Interviewer: The target is a DRBM domain-containing protein from Rhizoctonia solani, possibly just one domain of it: MSTNFSVNPDDFVMKLNNLLQAKGKLNTLSWRETSSGPAHGPEWTISAYINNQEYGYGTHRTKQGARHQAARMALDQLALLDSIDEDDLQEFD

The starting binder is an antibody Fv, numbered sequentially along each chain: VH: QVQLQQWGAGLLKPSETLSLTCAVYGGSFSDGKWSWIRQPPGKGLEWIGEITQSGTTNYNPSLKSRVTMSVDTSKNQFSLKVSSVTAADTAVYFCARSEVGEHRSFVWGKGTTVTVSS VL: QSVLTQPPSASGTPGQRVSISCSGSSSKFARFYVWWYQQLPGTAPKLLIFFDNKRPSGVPDRFSGSKSGTSASLAISGLRSEDEADYYCAARIPILQAWVFGTGTKVTVL

Here is the predicted structure of the unmutated complex.
Amino acid sequence: MSTNFSVNPDDFVMKLNNLLQAKGKLNTLSWRETSSGPAHGPEWTISAYINNQEYGYGTHRTKQGARHQAARMALDQLALLDSIDEDDLQEFD
Amino acid sequence: QVQLQQWGAGLLKPSETLSLTCAVYGGSFSDGKWSWIRQPPGKGLEWIGEITQSGTTNYNPSLKSRVTMSVDTSKNQFSLKVSSVTAADTAVYFCARSEVGEHRSFVWGKGTTVTVSS
Amino acid sequence: QSVLTQPPSASGTPGQRVSISCSGSSSKFARFYVWWYQQLPGTAPKLLIFFDNKRPSGVPDRFSGSKSGTSASLAISGLRSEDEADYYCAARIPILQAWVFGTGTKVTVL
């Protein structure tokens, strides 16, 4: 599967999709969206779930902005998991 | 707005099992994560764990070996058990909802005092 | 025992500004949202600030939040006697699938 299409380097949603596809885990990705405030100008909160665990969340005036924030956090969490093991995470608690 | 009512035994002897229940009113039980948080006298807040309606749990690693949470979806209730209690488990125990709504914050119950005596 | 570190106490006189820090030990703390809770004596905590710097409806605008680098801050301007309480920061850490609370700060109004 090609992932070489032209994209904004900061398209975190596409970067997350590509990373999970490379790991064979894209089908485990899901999004949860909620909104608040007035109907004419809601604020969106979006979460990225991987294997039913939340890896990122964000809030923004647009769905796209909130999704990008959530994807950025999820990418950071996945990179952190690759660089440290379970014992390091428990010392972090 | 969601409302939480909690109950359970308030006085335990060492080695007993703490058991608390929280009932959920005025909101969707299927949305969000349902937490227990405790606060020993004069000390700070400690997150114990969370459960979803489907039964998925995440526990504080420092307590994981002694903690079990469960749900009863027919009653919109979730429960906490902490085994082998000691005086260190004396605390006010709060149930709470998180991870849903505009704030993604905890909505707290009133708390239940649990004392572990000799 | 990774915690969010807060000063144990802070104080001020009525009308002054008090700031409370909340520090994570990891450089990744900048990527996590912070919540702030007020706990009056004998009560459950109440939300003051969510997503670093947003106020829920009903919270006075003299409460404000900010975050920069590995540190978050709650500021209380125009300090009042009713602000005497314990204050906690909190964060959701997705890789741990856990919530972490700060160590807590007792604010005293002199």

Where do they meet?

Designer: Every structure and binding effect here is computed, not measured. Heavy-chain CDR-H3 lies against the target's strands near Thr45 and Glu54. The light-chain loops cover the target's strand residues Tyr55 to Thr59 and a helical surface including Met73, Gln77 and Leu80.

Interviewer: What does the first step, light-chain I95L, do?

Designer: Predicted binding is about the same, so the start remains the running best. In CDR-L3, leucine keeps isoleucine's backbone hydrogen bond to target Gln77 and its packing against Leu80 and Leu81. Packing on Gln77 and some contacts elsewhere disappear, apparently at little cost.

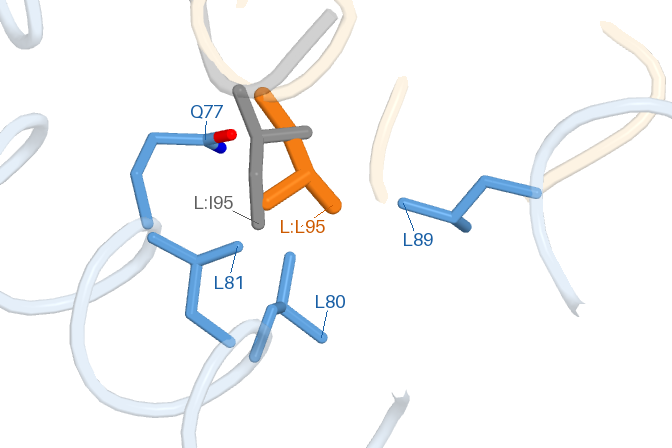
Light-chain I95L is shown with the old side chain gray, the new one orange, and target Gln77, Leu80 and Leu81 blue. In every panel, a dashed line is a polar contact in that particular model; the discussion ignores those that don't recur across predictions.

Interviewer: What about light-chain F32Y/Y33F/K54E?

Designer: This is a poorer predicted binder. Previously, Phe32 touches target Gln77, Tyr33 hydrogen-bonds to target Gln69 and the Thr59 backbone, and Lys54 pairs with target Glu43. Removing the hydroxyl or placing like charges together could hurt, but the variant has no reliable pose and the replacements cannot be separated.

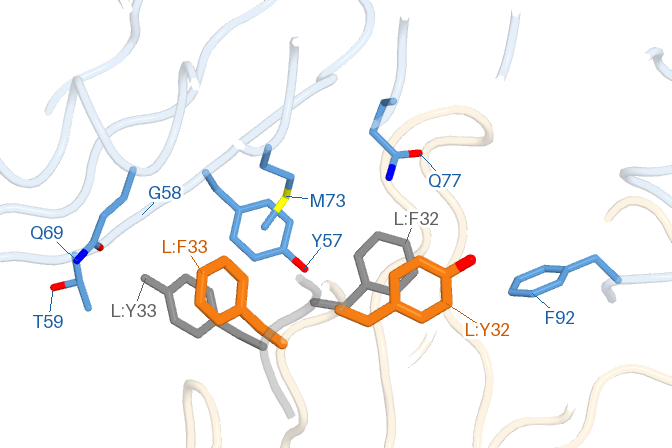
Light-chain F32Y/Y33F is overlaid on the earlier pose near target Thr59, Gln69 and Gln77.

Interviewer: And light-chain I93L?

Designer: Predicted binding is weaker. Ile93 in CDR-L3 rests against target Phe92, while leucine's placement is uncertain. Both are hydrophobic, so the position of the side-chain branch may matter.

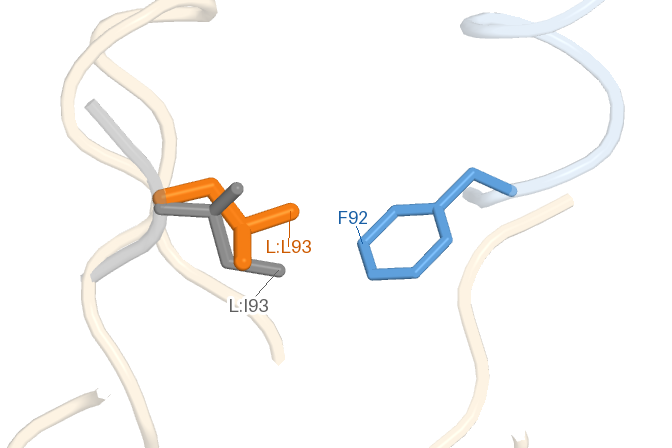
Light-chain I93L is overlaid on the earlier pose beside target Phe92.

Interviewer: How does light-chain Y33R fare?

Designer: It is expected to be a weaker binder. Besides its hydrogen bonds, this CDR-L1 tyrosine lies against target Tyr57 and Gly58. Arginine's contacts are uncertain, but a flexible, charged side chain probably substitutes poorly for that flat ring.

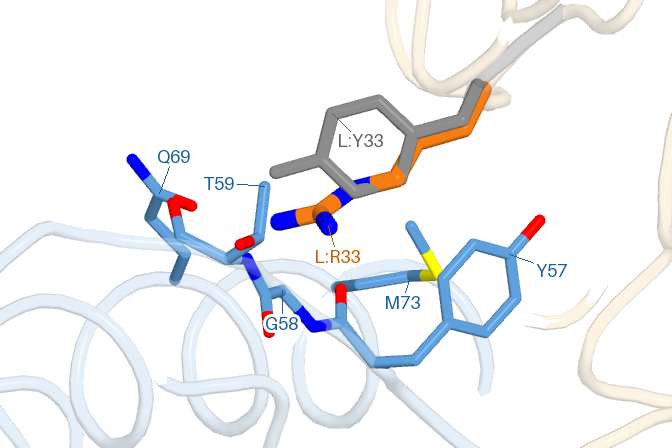
Light-chain Y33R is overlaid on the earlier pose by target Tyr57, Gly58 and Thr59.

Interviewer: What happens with heavy-chain G101I?

Designer: Predicted binding is stronger, and this becomes the running best. Glycine in CDR-H3 only grazes target Thr34, whereas isoleucine packs against it. The added side chain plausibly covers threonine's nonpolar surface and may also restrain the loop.

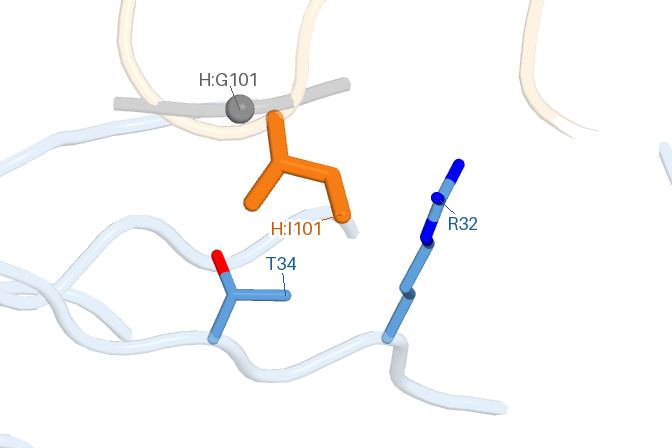
Heavy-chain G101I is shown with target Arg32 and Thr34.

Interviewer: On that design, what does light-chain F29Y/Y33F/R92T do?

Designer: It gives a far poorer predicted binder, with no dependable pose. Phe29 has no steady target contact, but Tyr33 hydrogen-bonds to the target's Thr59 backbone, and Arg92 holds target Tyr57 through packing and a backbone hydrogen bond. Losing the hydroxyl or arginine's long side chain could explain it, though neither is isolated.

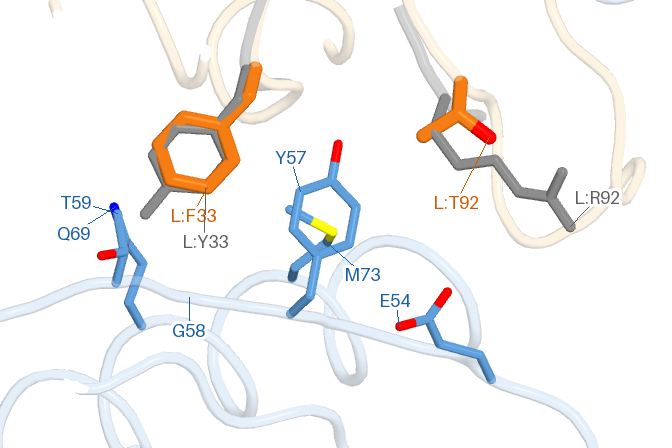
Light-chain Y33F/R92T is shown with target Tyr57, Thr59 and Met73.

Interviewer: And heavy-chain E99W with light-chain F51S/K54N?

Designer: Predicted binding is much weaker. Heavy-chain Glu99 has no steady partner, while in CDR-L2, Phe51 covers target Thr45, Tyr57 and Thr59, and Lys54 forms a salt bridge with target Glu43. The new arrangement is uncertain, so the missing ring, the missing charge and tryptophan's bulk are all possible causes.

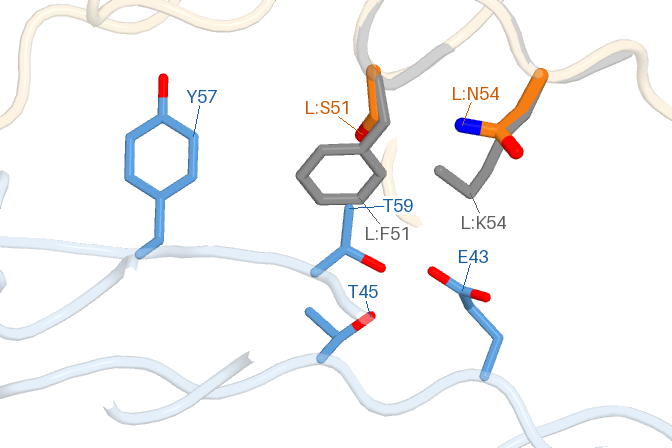
Light-chain F51S/K54N is overlaid on the earlier pose near target Glu43, Tyr57 and Thr59.

Interviewer: What comes of light-chain P94V?

Designer: It is expected to be a much weaker binder. Pro94 in CDR-L3 nestles against target Tyr55, Tyr57 and Gln77, spanning strand and helix. The valine variant cannot be placed reliably. Proline's ring may fix the loop in a shape that fits this junction.

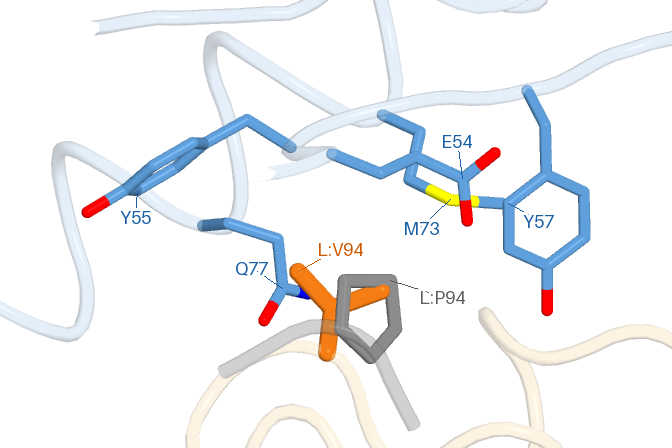
Light-chain P94V is shown among target Tyr55, Tyr57 and Gln77.

Interviewer: How about light-chain I95W?

Designer: Predicted binding is far weaker. Isoleucine sits against target Leu80, Leu81 and Phe92, and no trustworthy pose emerges with tryptophan. Since leucine is tolerated, this hydrophobic patch seems to suit a medium-sized side chain.

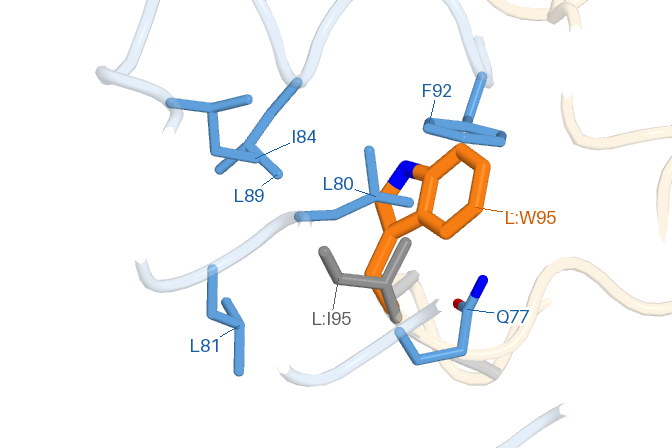
Light-chain I95W is overlaid on the earlier pose beside target Leu80, Leu81 and Phe92.

Interviewer: And light-chain R31Y?

Designer: Predicted binding is essentially unchanged, so arginine stays. In CDR-L1 it forms a salt bridge with target Asp76 but also lies against the like-charged target Arg72. Tyrosine simply rests on Asp76, so losing both an attraction and a repulsion may even out.

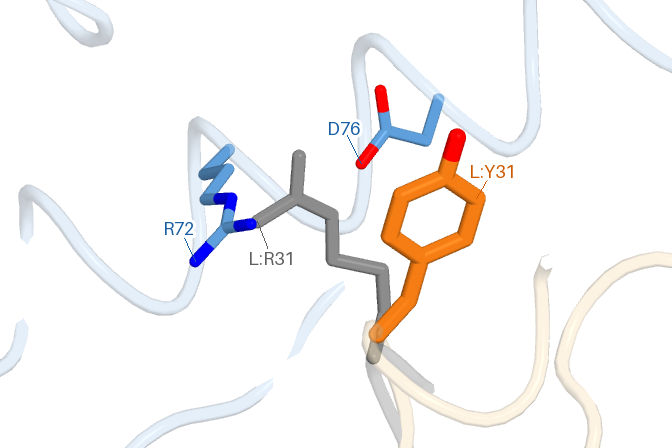
Light-chain R31Y is shown with target Arg72 and Asp76.

Interviewer: What does light-chain F32I do?

Designer: It makes a far better predicted binder and is carried forward with heavy-chain G101I. This CDR-L1 position switches from touching target Gln77 to packing against Met73. A compact, branched hydrocarbon may fit the nonpolar methionine better than the ring fits beside glutamine.

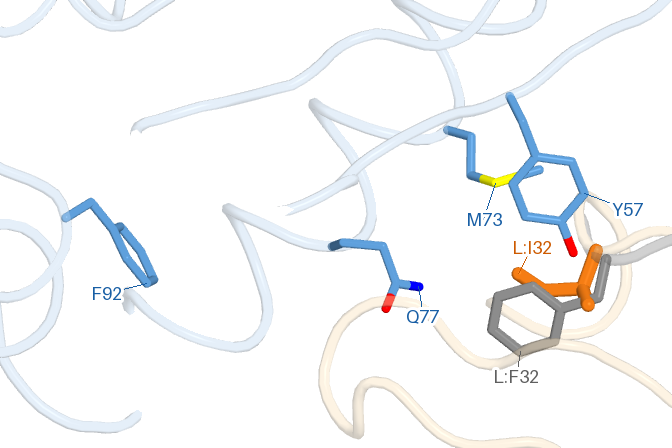
Light-chain F32I is shown near target Tyr57, Met73 and Gln77.

Interviewer: How does light-chain I93L behave in this background?

Designer: Predicted binding is much weaker. Ile93 now only brushes target Gln77, and the variant's pose is uncertain, so contacts do not explain the drop. With leucine unfavorable in both backgrounds, isoleucine may be supporting the loop's shape.

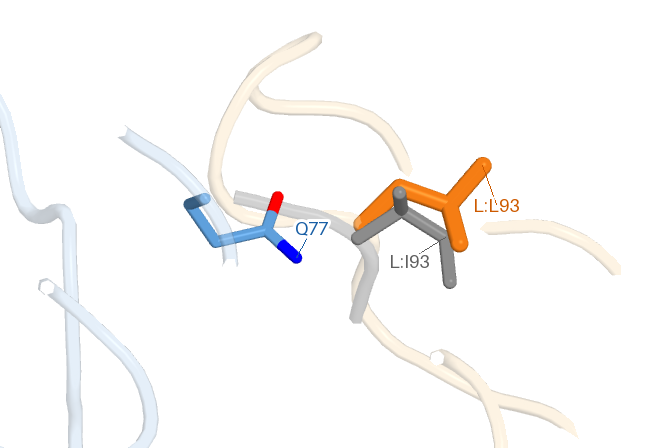
Light-chain I93L is overlaid on the earlier pose beside target Gln77.

Interviewer: What about heavy-chain V100E/I101D with light-chain P94N?

Designer: That is a far poorer predicted binder. Heavy-chain Glu100 trades valine's packing on target Arg32 for a salt bridge and hydrogen-bonds to target Tyr49, but approaches the like-charged Glu54. Heavy-chain Asp101 loses isoleucine's packing on target Arg32, Thr34 and Thr45. Light-chain Asn94 hydrogen-bonds to the target's Tyr55 backbone, yet no longer packs on Tyr55, Tyr57 or Met73. Together, the new polar contacts seem not to repay the lost packing.

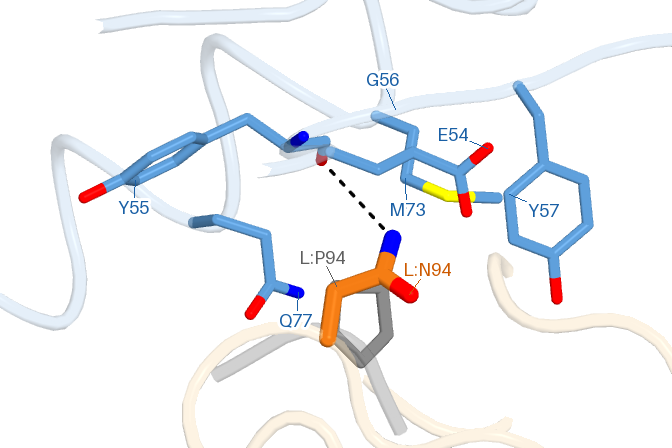
Light-chain P94N is shown with target Tyr55, Tyr57, Met73 and Gln77.

Interviewer: And heavy-chain E102S?

Designer: Predicted binding holds about level, and the running best stays. Glutamate in CDR-H3 scarcely reaches target Thr45, and serine has no steady contact. Heavy-chain Arg104 also loses its contacts with target Glu54 and Tyr57, without evident cost.

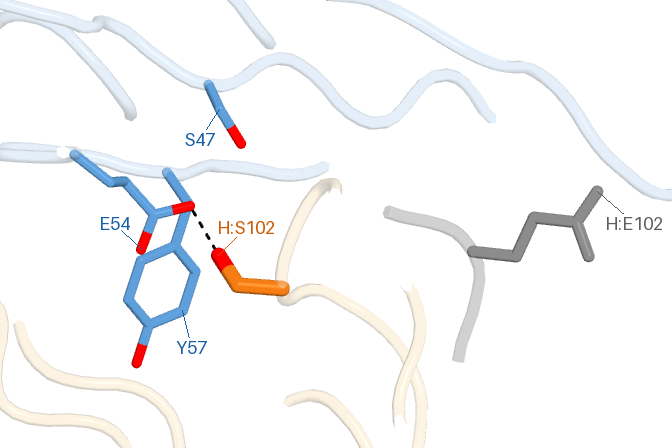
Heavy-chain E102S is shown near target Ser47, Glu54 and Tyr57, with the old binder overlaid on the new pose.

Interviewer: How does heavy-chain V100I/R104Y with light-chain R92Y fare?

Designer: It is expected to be a far weaker binder. Beforehand, heavy-chain Val100 touches target Arg32, both arginines lie against target Tyr57, and heavy-chain Arg104 pairs with target Glu54. Rigid tyrosines may fit poorly where flexible arginines sit, but the pose is unresolved and no single replacement can be blamed.

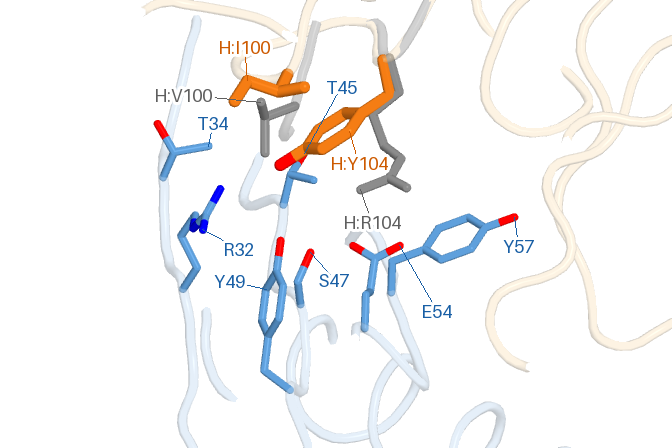
Heavy-chain V100I/R104Y is overlaid on the earlier pose near target Arg32, Glu54 and Tyr57.

Interviewer: What about heavy-chain R104F alone?

Designer: Predicted binding is far weaker. The binder adopts a different pose, with Phe104 against target Leu78, Leu81 and Asp82 instead of arginine's partners, Glu54 and Tyr57. Arginine may help orient CDR-H3 on the polar strand surface, although the E102S step suggests its salt bridge is dispensable.

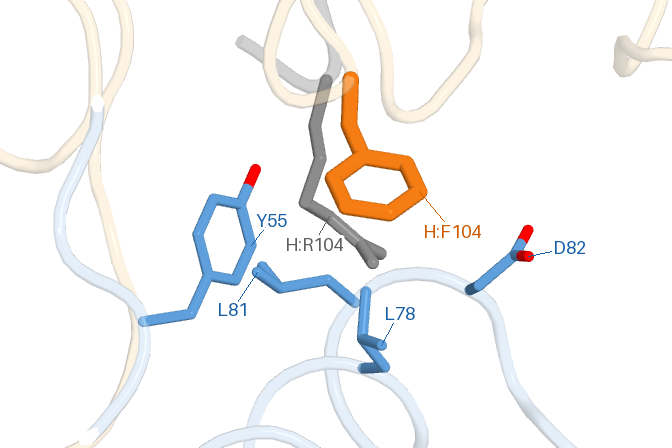
Heavy-chain R104F is shown by target Leu78, Leu81 and Asp82, with the old binder overlaid on the new pose.

Interviewer: And heavy-chain V100L/E102S with light-chain F29Y?

Designer: This is a better predicted binder and becomes the running best. Heavy-chain Leu100 gives up valine's contact with target Arg32 and just grazes Tyr49. Heavy-chain Ser102 packs on target Thr45, which glutamate hardly reaches, and light-chain position 29 still has no steady contact. Meanwhile, heavy-chain His103 takes over from Arg104, packing on target Glu54 and Tyr57 and hydrogen-bonding to Glu54. That rearrangement may explain the gain, but no replacement earns the credit alone.

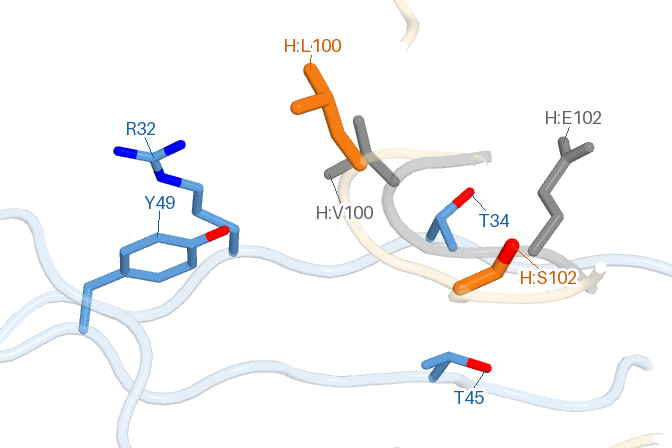
Heavy-chain V100L/E102S is shown with target Arg32, Thr45 and Tyr49.

Interviewer: Which design is best overall?

Designer: The one combining heavy-chain V100L/G101I/E102S with light-chain F29Y/F32I is a far better predicted binder than the start, and its interface is confidently modelled: VH: QVQLQQWGAGLLKPSETLSLTCAVYGGSFSDGKWSWIRQPPGKGLEWIGEITQSGTTNYNPSLKSRVTMSVDTSKNQFSLKVSSVTAADTAVYFCARSELISHRSFVWGKGTTVTVSS VL: QSVLTQPPSASGTPGQRVSISCSGSSSKYARIYVWWYQQLPGTAPKLLIFFDNKRPSGVPDRFSGSKSGTSASLAISGLRSEDEADYYCAARIPILQAWVFGTGTKVTVL

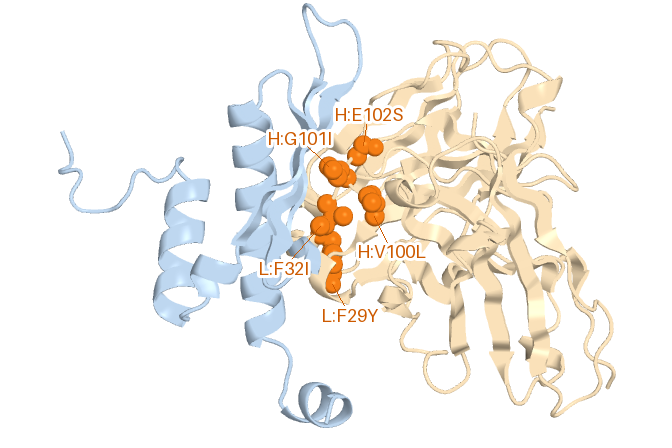
The whole final complex shows the target in pale blue, the binder in pale orange, and side chains differing from the start as orange spheres.

Interviewer: So what does this target want from a binder?

Designer: The predictions favor closely fitted packing around target Tyr57 and Met73. On the light chain, that means compact, branched Ile32, aromatic Tyr33 with its hydroxyl, rigid Pro94, isoleucine at 93, and a medium aliphatic residue at 95 for the target's leucines. Light-chain Phe51 and Arg92 also cover target Tyr57, and light-chain Lys54 pairs with target Glu43, though their importance is inferred from combined replacements.

On the heavy chain, the predictions favor hydrophobic Ile101 against target Thr34, with polar residues beside it: His103 meeting target Glu54, and Arg104, which ends up hydrogen-bonded to target Ser36. They disfavor aromatics at heavy-chain 104, tryptophan at light-chain 95, leucine at light-chain 93, arginine at light-chain 33, replacing light-chain Pro94, and trading snug packing for extra polar contacts.